# Designing a minibinder for trehalose 6-phosphate phosphatase

The target is trehalose 6-phosphate phosphatase from Nonomuraea, possibly a single domain of it: MATSRAPLRFAEAVSATVAESARSGFFFDFDGTIAPIMRDPGAVFPVPGAVERLQELARLVDRVAVVSARPAAFLSDRFSAAPHVRLFGLYGMQTVIDGRVRTDAEAEPWTPVMRRLAAEAASELPGEVLVEDKALLVALHYRAVPSLRGAVERWCSHKAAELGLREQYGRMVVELRPPVELDKGTVVLRESETLTRAWYFGDDLSDGRAFDALRGREARDPAFMGVRVAVANGETGDELARLADFTVDRPEDTPTLLDQVISAFPGRRAASHPG

The starting design is a 70-residue minibinder: MVSQAKLDELRERGKERVSDQEWQDFVDVLRLFQSGKVPAAYAQSAAADLQEKVAGDPGLREELAALVRP

Here is the predicted structure of the unmutated complex.
Amino acid sequence: MATSRAPLRFAEAVSATVAESARSGFFFDFDGTIAPIMRDPGAVFPVPGAVERLQELARLVDRVAVVSARPAAFLSDRFSAAPHVRLFGLYGMQTVIDGRVRTDAEAEPWTPVMRRLAAEAASELPGEVLVEDKALLVALHYRAVPSLRGAVERWCSHKAAELGLREQYGRMVVELRPPVELDKGTVVLRESETLTRAWYFGDDLSDGRAFDALRGREARDPAFMGVRVAVANGETGDELARLADFTVDRPEDTPTLLDQVISAFPGRRAASHPG
Amino acid sequence: MVSQAKLDELRERGKERVSDQEWQDFVDVLRLFQSGKVPAAYAQSAAADLQEKVAGDPGLREELAALVRP
């Protein structure tokens, strides 16, 4: 069991980060953190001011990244104005580096298997099941006919057993993914390896893996400080907030917290426009 | 366990009919099959996709089928 440290004060976390800016990083979930959760997930964009603040942070610290379940191409489209922000899609199986989508080497060989799986789902499940082919994820949505839940779950369980896939359950959806050990925590561990300060902003249980990564790094490295920020919203529970150092009341307030961080950096006259 | 030299030979033989991406997709599934990670049916299906494209070369079609036999 990792040991808890003394409660962190916001001013101290910011000061420690500014002092180590060349070895500091900021990591963000997308949905529910810097973007609203909406009924039409294809219509979701970052909250006003988020992209600009992430880009400004990326000029002040070693790295800024978005870590999301969204496909990397989706993220790239929304962050075109922030070229210094690193984008990690599909739980880290995809990245955007210099505008190009790259696939994780362990995940990449599974692409044709997942494509065939999506075609099998479309062929074998009732037409009311929405099959979403995310290249390395196949999501099976039964919101249109909730009574199909059992059929979808049984189909997914059978395929997961047959192919050794991981199952992931969400709201009216089951996702199948390759058996690679990638999640938001592994991205944070890898991307923060050379850092002494790392902040993670998230809203739900999948972000808990990233919080765990920061806490574990602190337990192993006395020079490391991990800052965990939970962003509240109306869709996910309060479970992440109990594990966080700081809480933001809603995604629309995340840019305000970032302004407080940015304004603490020397020579930030351009960045203090909100203040 | 098929050698890389054999795979290269087959790639060259089918190069006019099969794209680099189609070939890589097949090789990826073949490797998963050979390592026991997917059932033979998946590898056989991937081979069948290539066999359609090289229908005019029965020898190549048979070599692809042989690679994915259990």
């Amino acid at each position: 069991m990792a040991t808890s440290r003394a409660p962190l004060r916001f001013a101290e976390a910011v000061s420690a980060t500014v002092a180590e800016s060349a070895r500091s990083g900021f990591f963000f979930d997308f949905d529910g953190t810097i973007a609203p959760i909406m009924r039409d997930p294809g219509a979701v964009f970052p909250v006003p001011g988020a992209v600009e603040r992430l880009q400004e942070l990326a000029r002040l610290v070693d790295r800024v990244a978005v870590v999301s379940a969204r496909p990397a191409a989706f993220l790239s489209d929304r962050f075109s104005a922030a070229p210094h922000v690193r984008l990690f899609g599909l739980y880290g199986m995809q990245t955007v580096i210099d505008g190009r989508v790259r696939t994780d080497a362990e995940a990449e060989p599974w692409t044709p298997v997942m494509r065939r799986l999506a075609a099998e789902a479309a062929s074998e499940l009732p037409g009311e099941v929405l099959v979403e082919d995310k290249a390395l994820l196949v999501a099976l949505h039964y919101r249109a006919v909730p009574s199909l839940r059992g059929a979808v779950e049984r189909w997914c369980s059978h395929k997961a057993a047959e192919l050794g896939l991981r199952e992931q359950y969400g709201r009216m959806v089951v996702e199948l993914r390759p058996p690679v050990e990638l999640d938001k925590g592994t991205v944070v561990l890898r991307e923060s390896e050379t850092l002494t300060r790392a902040w993670y902003f998230g809203d739900d249980l999948s972000d808990g893996r990233a919080f765990d990564a920061l806490r574990g790094r602190e337990a192993r490295d006395p020079a490391f400080m991990g800052v965990r920020v939970a962003v509240a919203n109306g869709e996910t529970g309060d479970e992440l907030a109990r594990l966080a150092d700081f809480t933001v009341d809603r995604p629309e307030d995340t840019p305000t917290l970032l302004d407080q961080v940015i304004s603490a950096f020397p020579g930030r006259r351009a960045a203090s426009h909100p203040g | 366990m098929v050698s890389q030299a054999k795979l290269d030979e087959l790639r060259e033989r089918g190069k006019e009919r099969v794209s680099d991406q189609e070939w890589q997709d097949f090789v990826d599934v073949l490797r998963l099959f050979q390592s026991g990670k997917v059932p033979a049916a998946y590898a056989q299906s991937a081979a069948a996709d290539l066999q359609e494209k090289v229908a005019g070369d029965p020898g190549l079609r048979e070599e692809l089928a042989a690679l994915v036999r259990p």

The site is a helical surface of the target, with nonpolar P109, W110, P112, V113 and L163 alongside charged E108, R115, R116 and E162. The binder meets it with helix 2, helix 3 and the loop between them. Every structure and outcome here is computed, and none comes from a binding measurement. Each trial alters the parent sequence, meaning the best design up to that point.

## Helix 3 and the target's R116

What does Y42M, in the binder's helix 3, do to the starting design? The modelled interface improves. Tyrosine lies against the target's V113, R116 and L163 and hydrogen-bonds to E120, whereas methionine keeps just R116 and L163. The hydrogen bond is evidently dispensable, and a slimmer side chain may fit more easily. M42 enters the parent sequence.

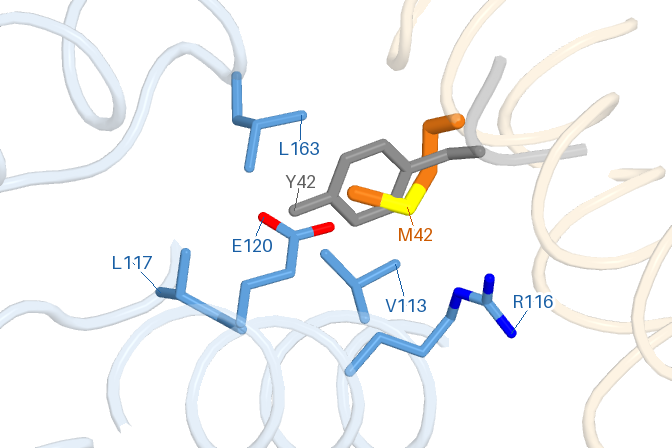
Y42M beside target V113, R116, L117, E120 and L163, with the old side chain gray, the new one orange and the target's residues blue. Dashes in these pictures mark polar contacts in a single prediction; a bond that most other predictions lack is treated as absent in the text.

How does M42I compare at the same position? It is a poorer predicted binder. Methionine's contacts with the target's R116 and L163 give way to a complex that cannot be modelled reliably. Both residues are nonpolar, so shape may matter, but the cause is unclear. M42 stays.

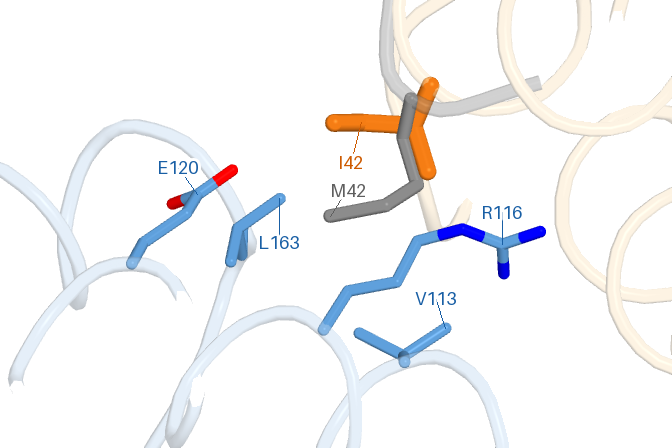
M42I with target V113, R116, E120 and L163.

What follows from A46D, one turn further along helix 3? The design is far inferior by the score. Alanine only grazes the target's R116, and with aspartate the binder has no dependable placement. A salt bridge might seem possible, but a short carboxylate could instead be buried without a well-aligned partner. The change is dropped.

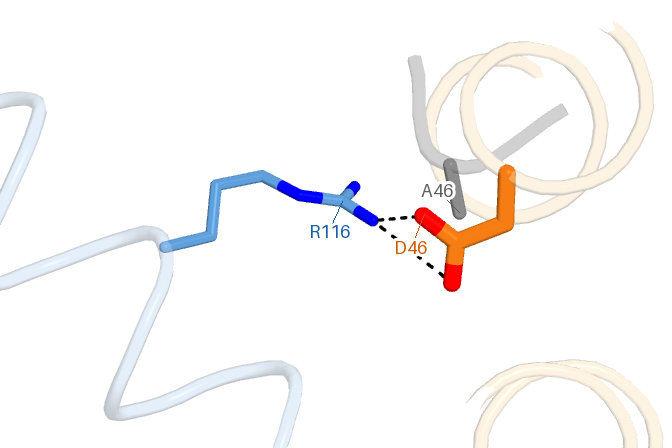
A46D next to target R116.

And what of A46Y? This variant is expected to be a stronger binder. Where alanine hardly reaches the target, tyrosine rests against P112 and R116 and hydrogen-bonds to the P112 backbone. The ring probably fills vacant space while its hydroxyl anchors it, outweighing a lost contact between binder P39 and target L163. Y46 is carried forward.

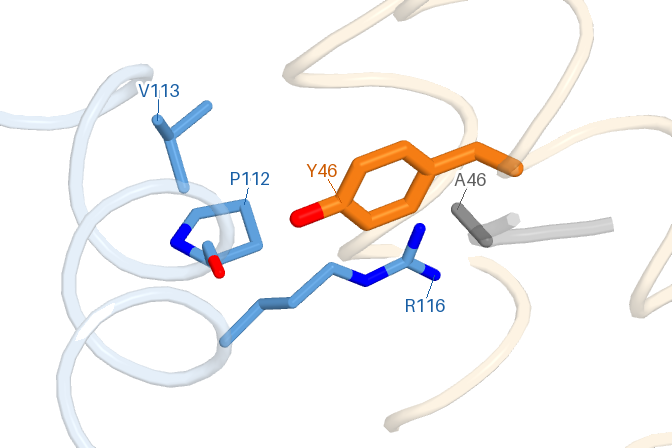
A46Y with target P112, V113 and R116.

## Around the target's W110

Does it matter if the binder's loop takes K37R? Yes, the modelled interface deteriorates. Lysine and arginine are both positive and both lie against the target's W110, so the contacts do not account for the loss. The parent sequence keeps K37.

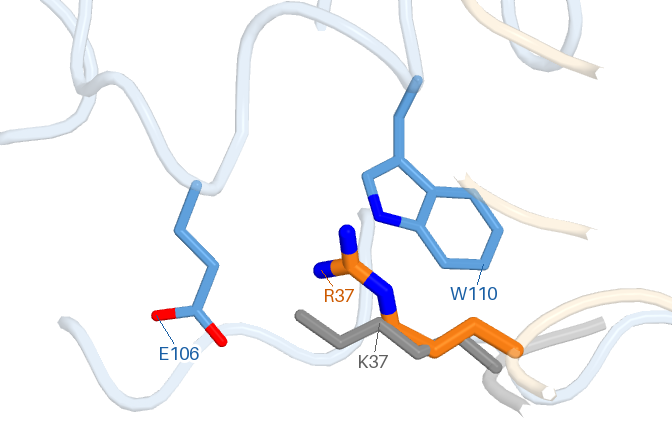
K37R near target E106 and W110.

What happens with L32H, in the binder's helix 2? The result is a much poorer predicted binder. Leucine sits against the rings of the target's P109 and W110, while the histidine variant finds no convincing position on the target. A rigid, polar imidazole is probably a poor match for this nonpolar patch. L32 is retained.

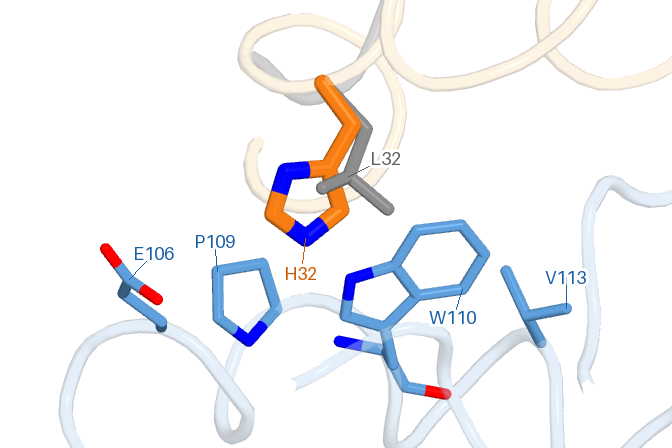
L32H laid onto the earlier design's pose, with target E106, P109, W110 and V113.

How does L32K fare? It is expected to be a far weaker binder. Leucine's fit against target P109 and W110 is again replaced by an uncertain complex. Lysine has a hydrocarbon stem, but it lacks leucine's branch and may bring a charge into a sheltered spot. The change is discarded.

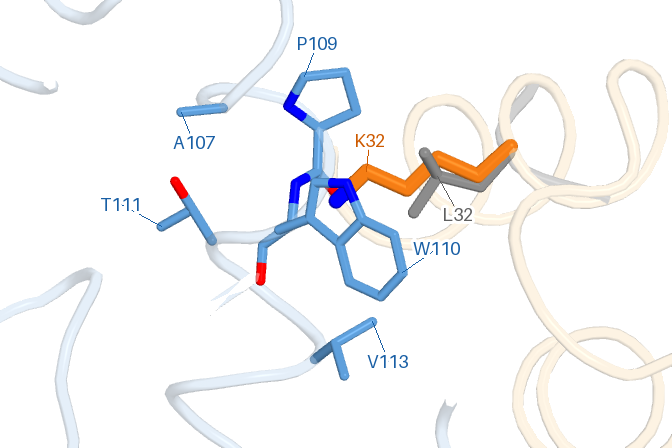
L32K on the earlier design's pose, among target A107, P109, W110, T111 and V113.

What about L32M, which keeps the position nonpolar? By the score it is far inferior, and the binder cannot be placed with any assurance. Since methionine fares badly too, polarity cannot be the whole explanation. The target's P109 and W110 seem to call for leucine's compact, forked shape, and L32 remains.

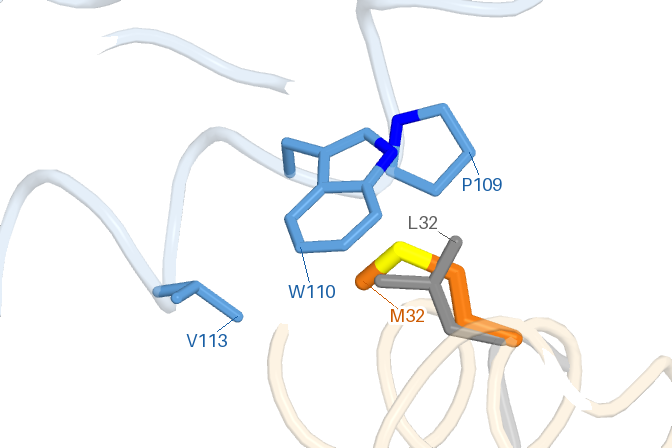
L32M superimposed on the earlier design's pose, with target P109, W110 and V113.

## Helix 3 and the neighboring loop

What is the effect of S45Y in helix 3? The modelled interface deteriorates sharply. The binder's serine hydrogen-bonds to target R116, whereas tyrosine leaves the docking unresolved. Both carry a hydroxyl, but tyrosine holds it much further out, on a ring that may crowd the arginine. S45 stays.

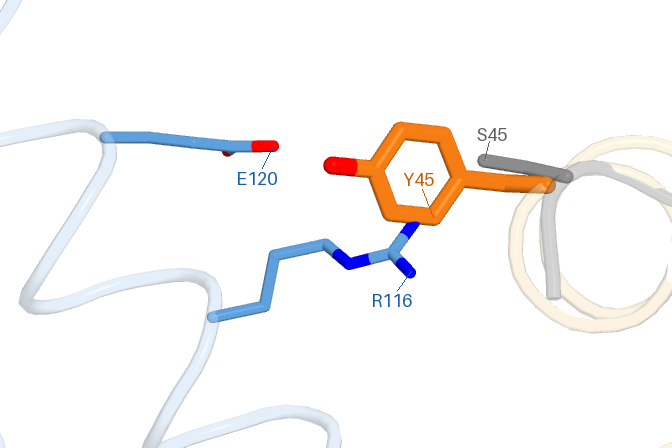
S45Y laid onto the earlier design's pose, beside target R116 and E120.

How does the loop respond to K37L? The score is about level. Leucine lies against the target's W110 just as lysine does, which suggests that this contact needs hydrocarbon surface and can do without a positive charge. With no gain, the parent sequence keeps K37.

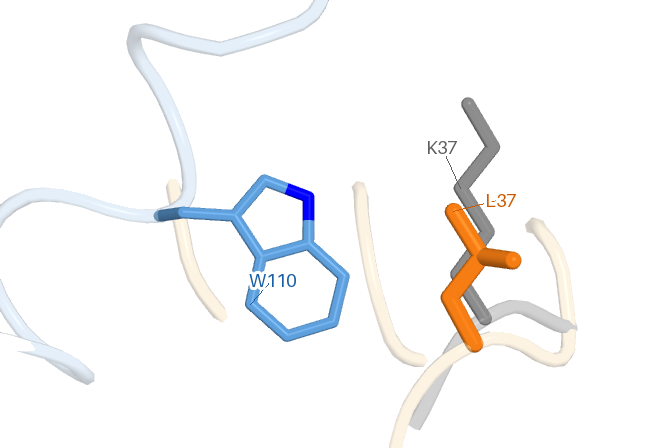
K37L beside target W110.

What does P39R do, further along the loop? It gives a better predicted binder. Proline only brushes the target's E162, and arginine makes similarly light contact with A161 and E162. Attraction to the glutamate or a less constrained loop could help, but no salt bridge appears and the contacts settle little. R39 joins the parent sequence.

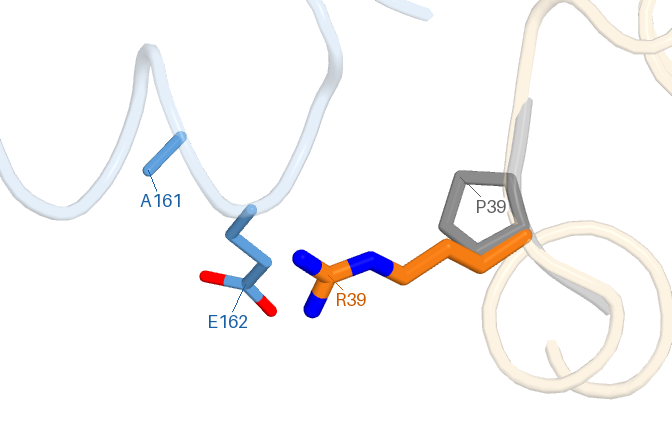
P39R with target A161 and E162.

With Y46 and R39 in place, how does M42V perform? It is superior by the score. Methionine now touches the target's V113 and L163, and valine keeps only L163. A smaller residue might leave more room for the binder's Y46, one turn away. Isoleucine was tried before Y46 and R39 arrived, so its opposite result could reflect either size or context. V42 is carried forward.

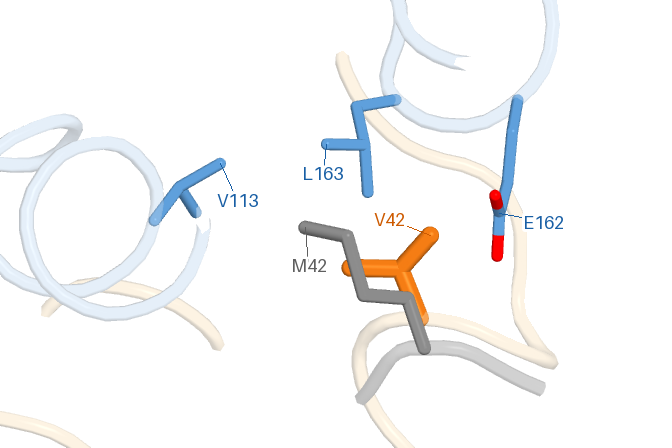
M42V with target V113, E162 and L163.

What does Y46V do in this setting? The design is expected to be a much weaker binder. In the parent sequence, tyrosine lies against target P112 and R116 and hydrogen-bonds to the backbone of P112 and V113. With valine, no reliable arrangement emerges. Valine has neither the reach nor the hydroxyl, and this trial cannot separate the two. Y46 is kept.

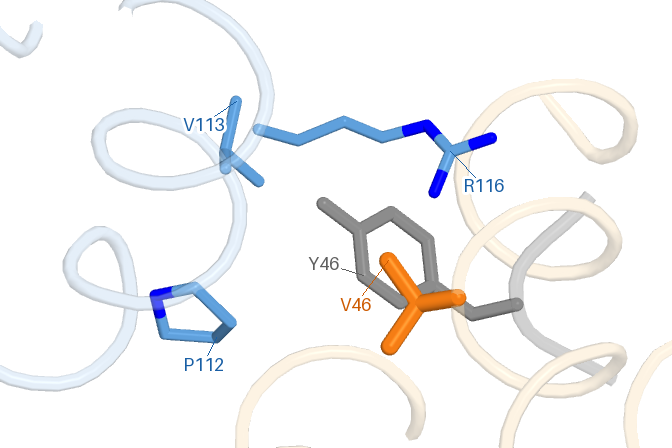
Y46V with target P112, V113 and R116.

## Positions 31, 39 and 45

What comes of R31V in the binder's helix 2? The modelled interface is essentially unchanged. Neither arginine nor valine makes lasting contact with the target, which probably explains why such different side chains perform alike. R31 stays.

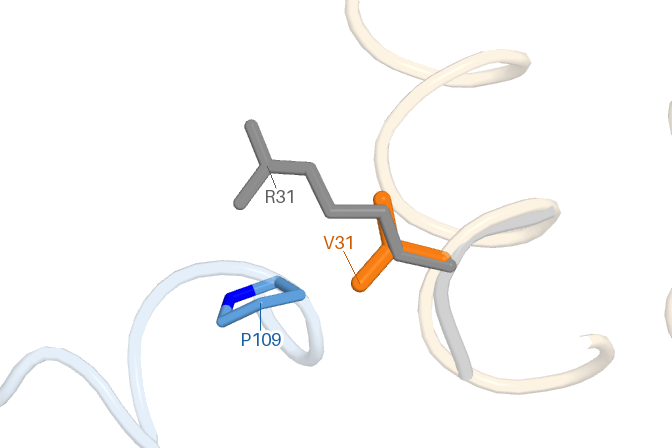
R31V near target P109.

How does R39Y compare in the loop? It is a poorer predicted binder. Here arginine skims the target's E162, and tyrosine skims A161 and E162. Losing a positive charge near the glutamate would fit arginine's advantage over both proline and tyrosine, though such faint contacts are thin evidence. R39 is retained.

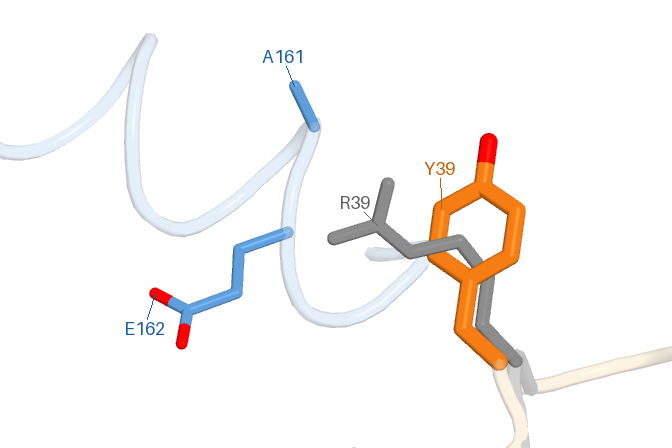
R39Y beside target A161 and E162.

What does S45Y do now that the parent sequence carries R39 and V42? It is once more far inferior by the score. Serine's hydrogen bond to target R116 gives way to a complex with no trustworthy geometry. The same result in both backgrounds suggests a local problem, perhaps too much bulk beside R116. S45 remains.

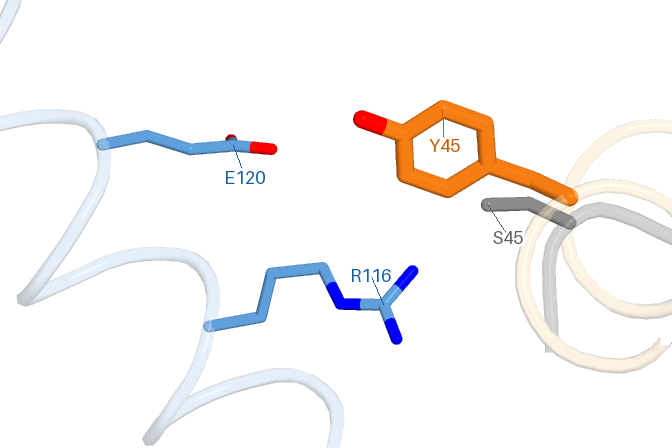
S45Y superimposed on the earlier design's pose, with target R116 and E120.

## The complex as a whole

The best design overall carries P39R, Y42V and A46Y, with position 42 passing through methionine on the way. It is a far better predicted binder than the starting design, and its interface is modelled with confidence.

Its sequence is: MVSQAKLDELRERGKERVSDQEWQDFVDVLRLFQSGKVRAAVAQSYAADLQEKVAGDPGLREELAALVRP

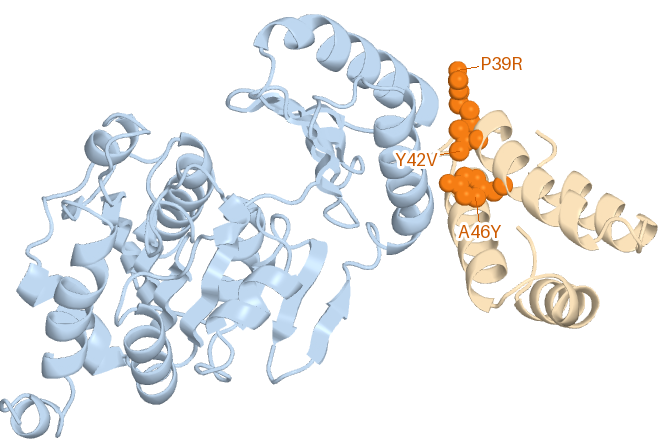
The whole final complex, with the target pale blue, the binder pale orange and the side chains that differ from the start as orange spheres.

## What this target wants from a binder

The predictions favor leucine at binder position 32, against the target's P109 and W110, and tyrosine at 46, where the ring meets P112 and R116 and hydrogen bonds reach the target's backbone. They also favor a small hydrogen-bonding residue, serine, at 45 beside target R116.

Around this core, the preferred choices are a compact nonpolar valine at binder position 42, against target L163, and arginine at 39, near target E162. Lysine and leucine serve about equally at 37, against target W110, and position 31 accepts arginine or valine.

Other contacts persist from start to finish but are never varied, so their worth is untested. The binder's D25 and D49 form salt bridges with the target's R115 and R116, respectively. Binder D25, D28 and V29 cover the patch formed by target P109 and P112, and binder V38 rests against target W110.

The predictions weigh most heavily against histidine, lysine or methionine at binder position 32, tyrosine at 45, and aspartate or valine at 46. They also disfavor arginine at 37, tyrosine at 39 and, in the one background tried, isoleucine at 42. At the core of this site, the shape and reach of a side chain appear to matter as much as its chemical class.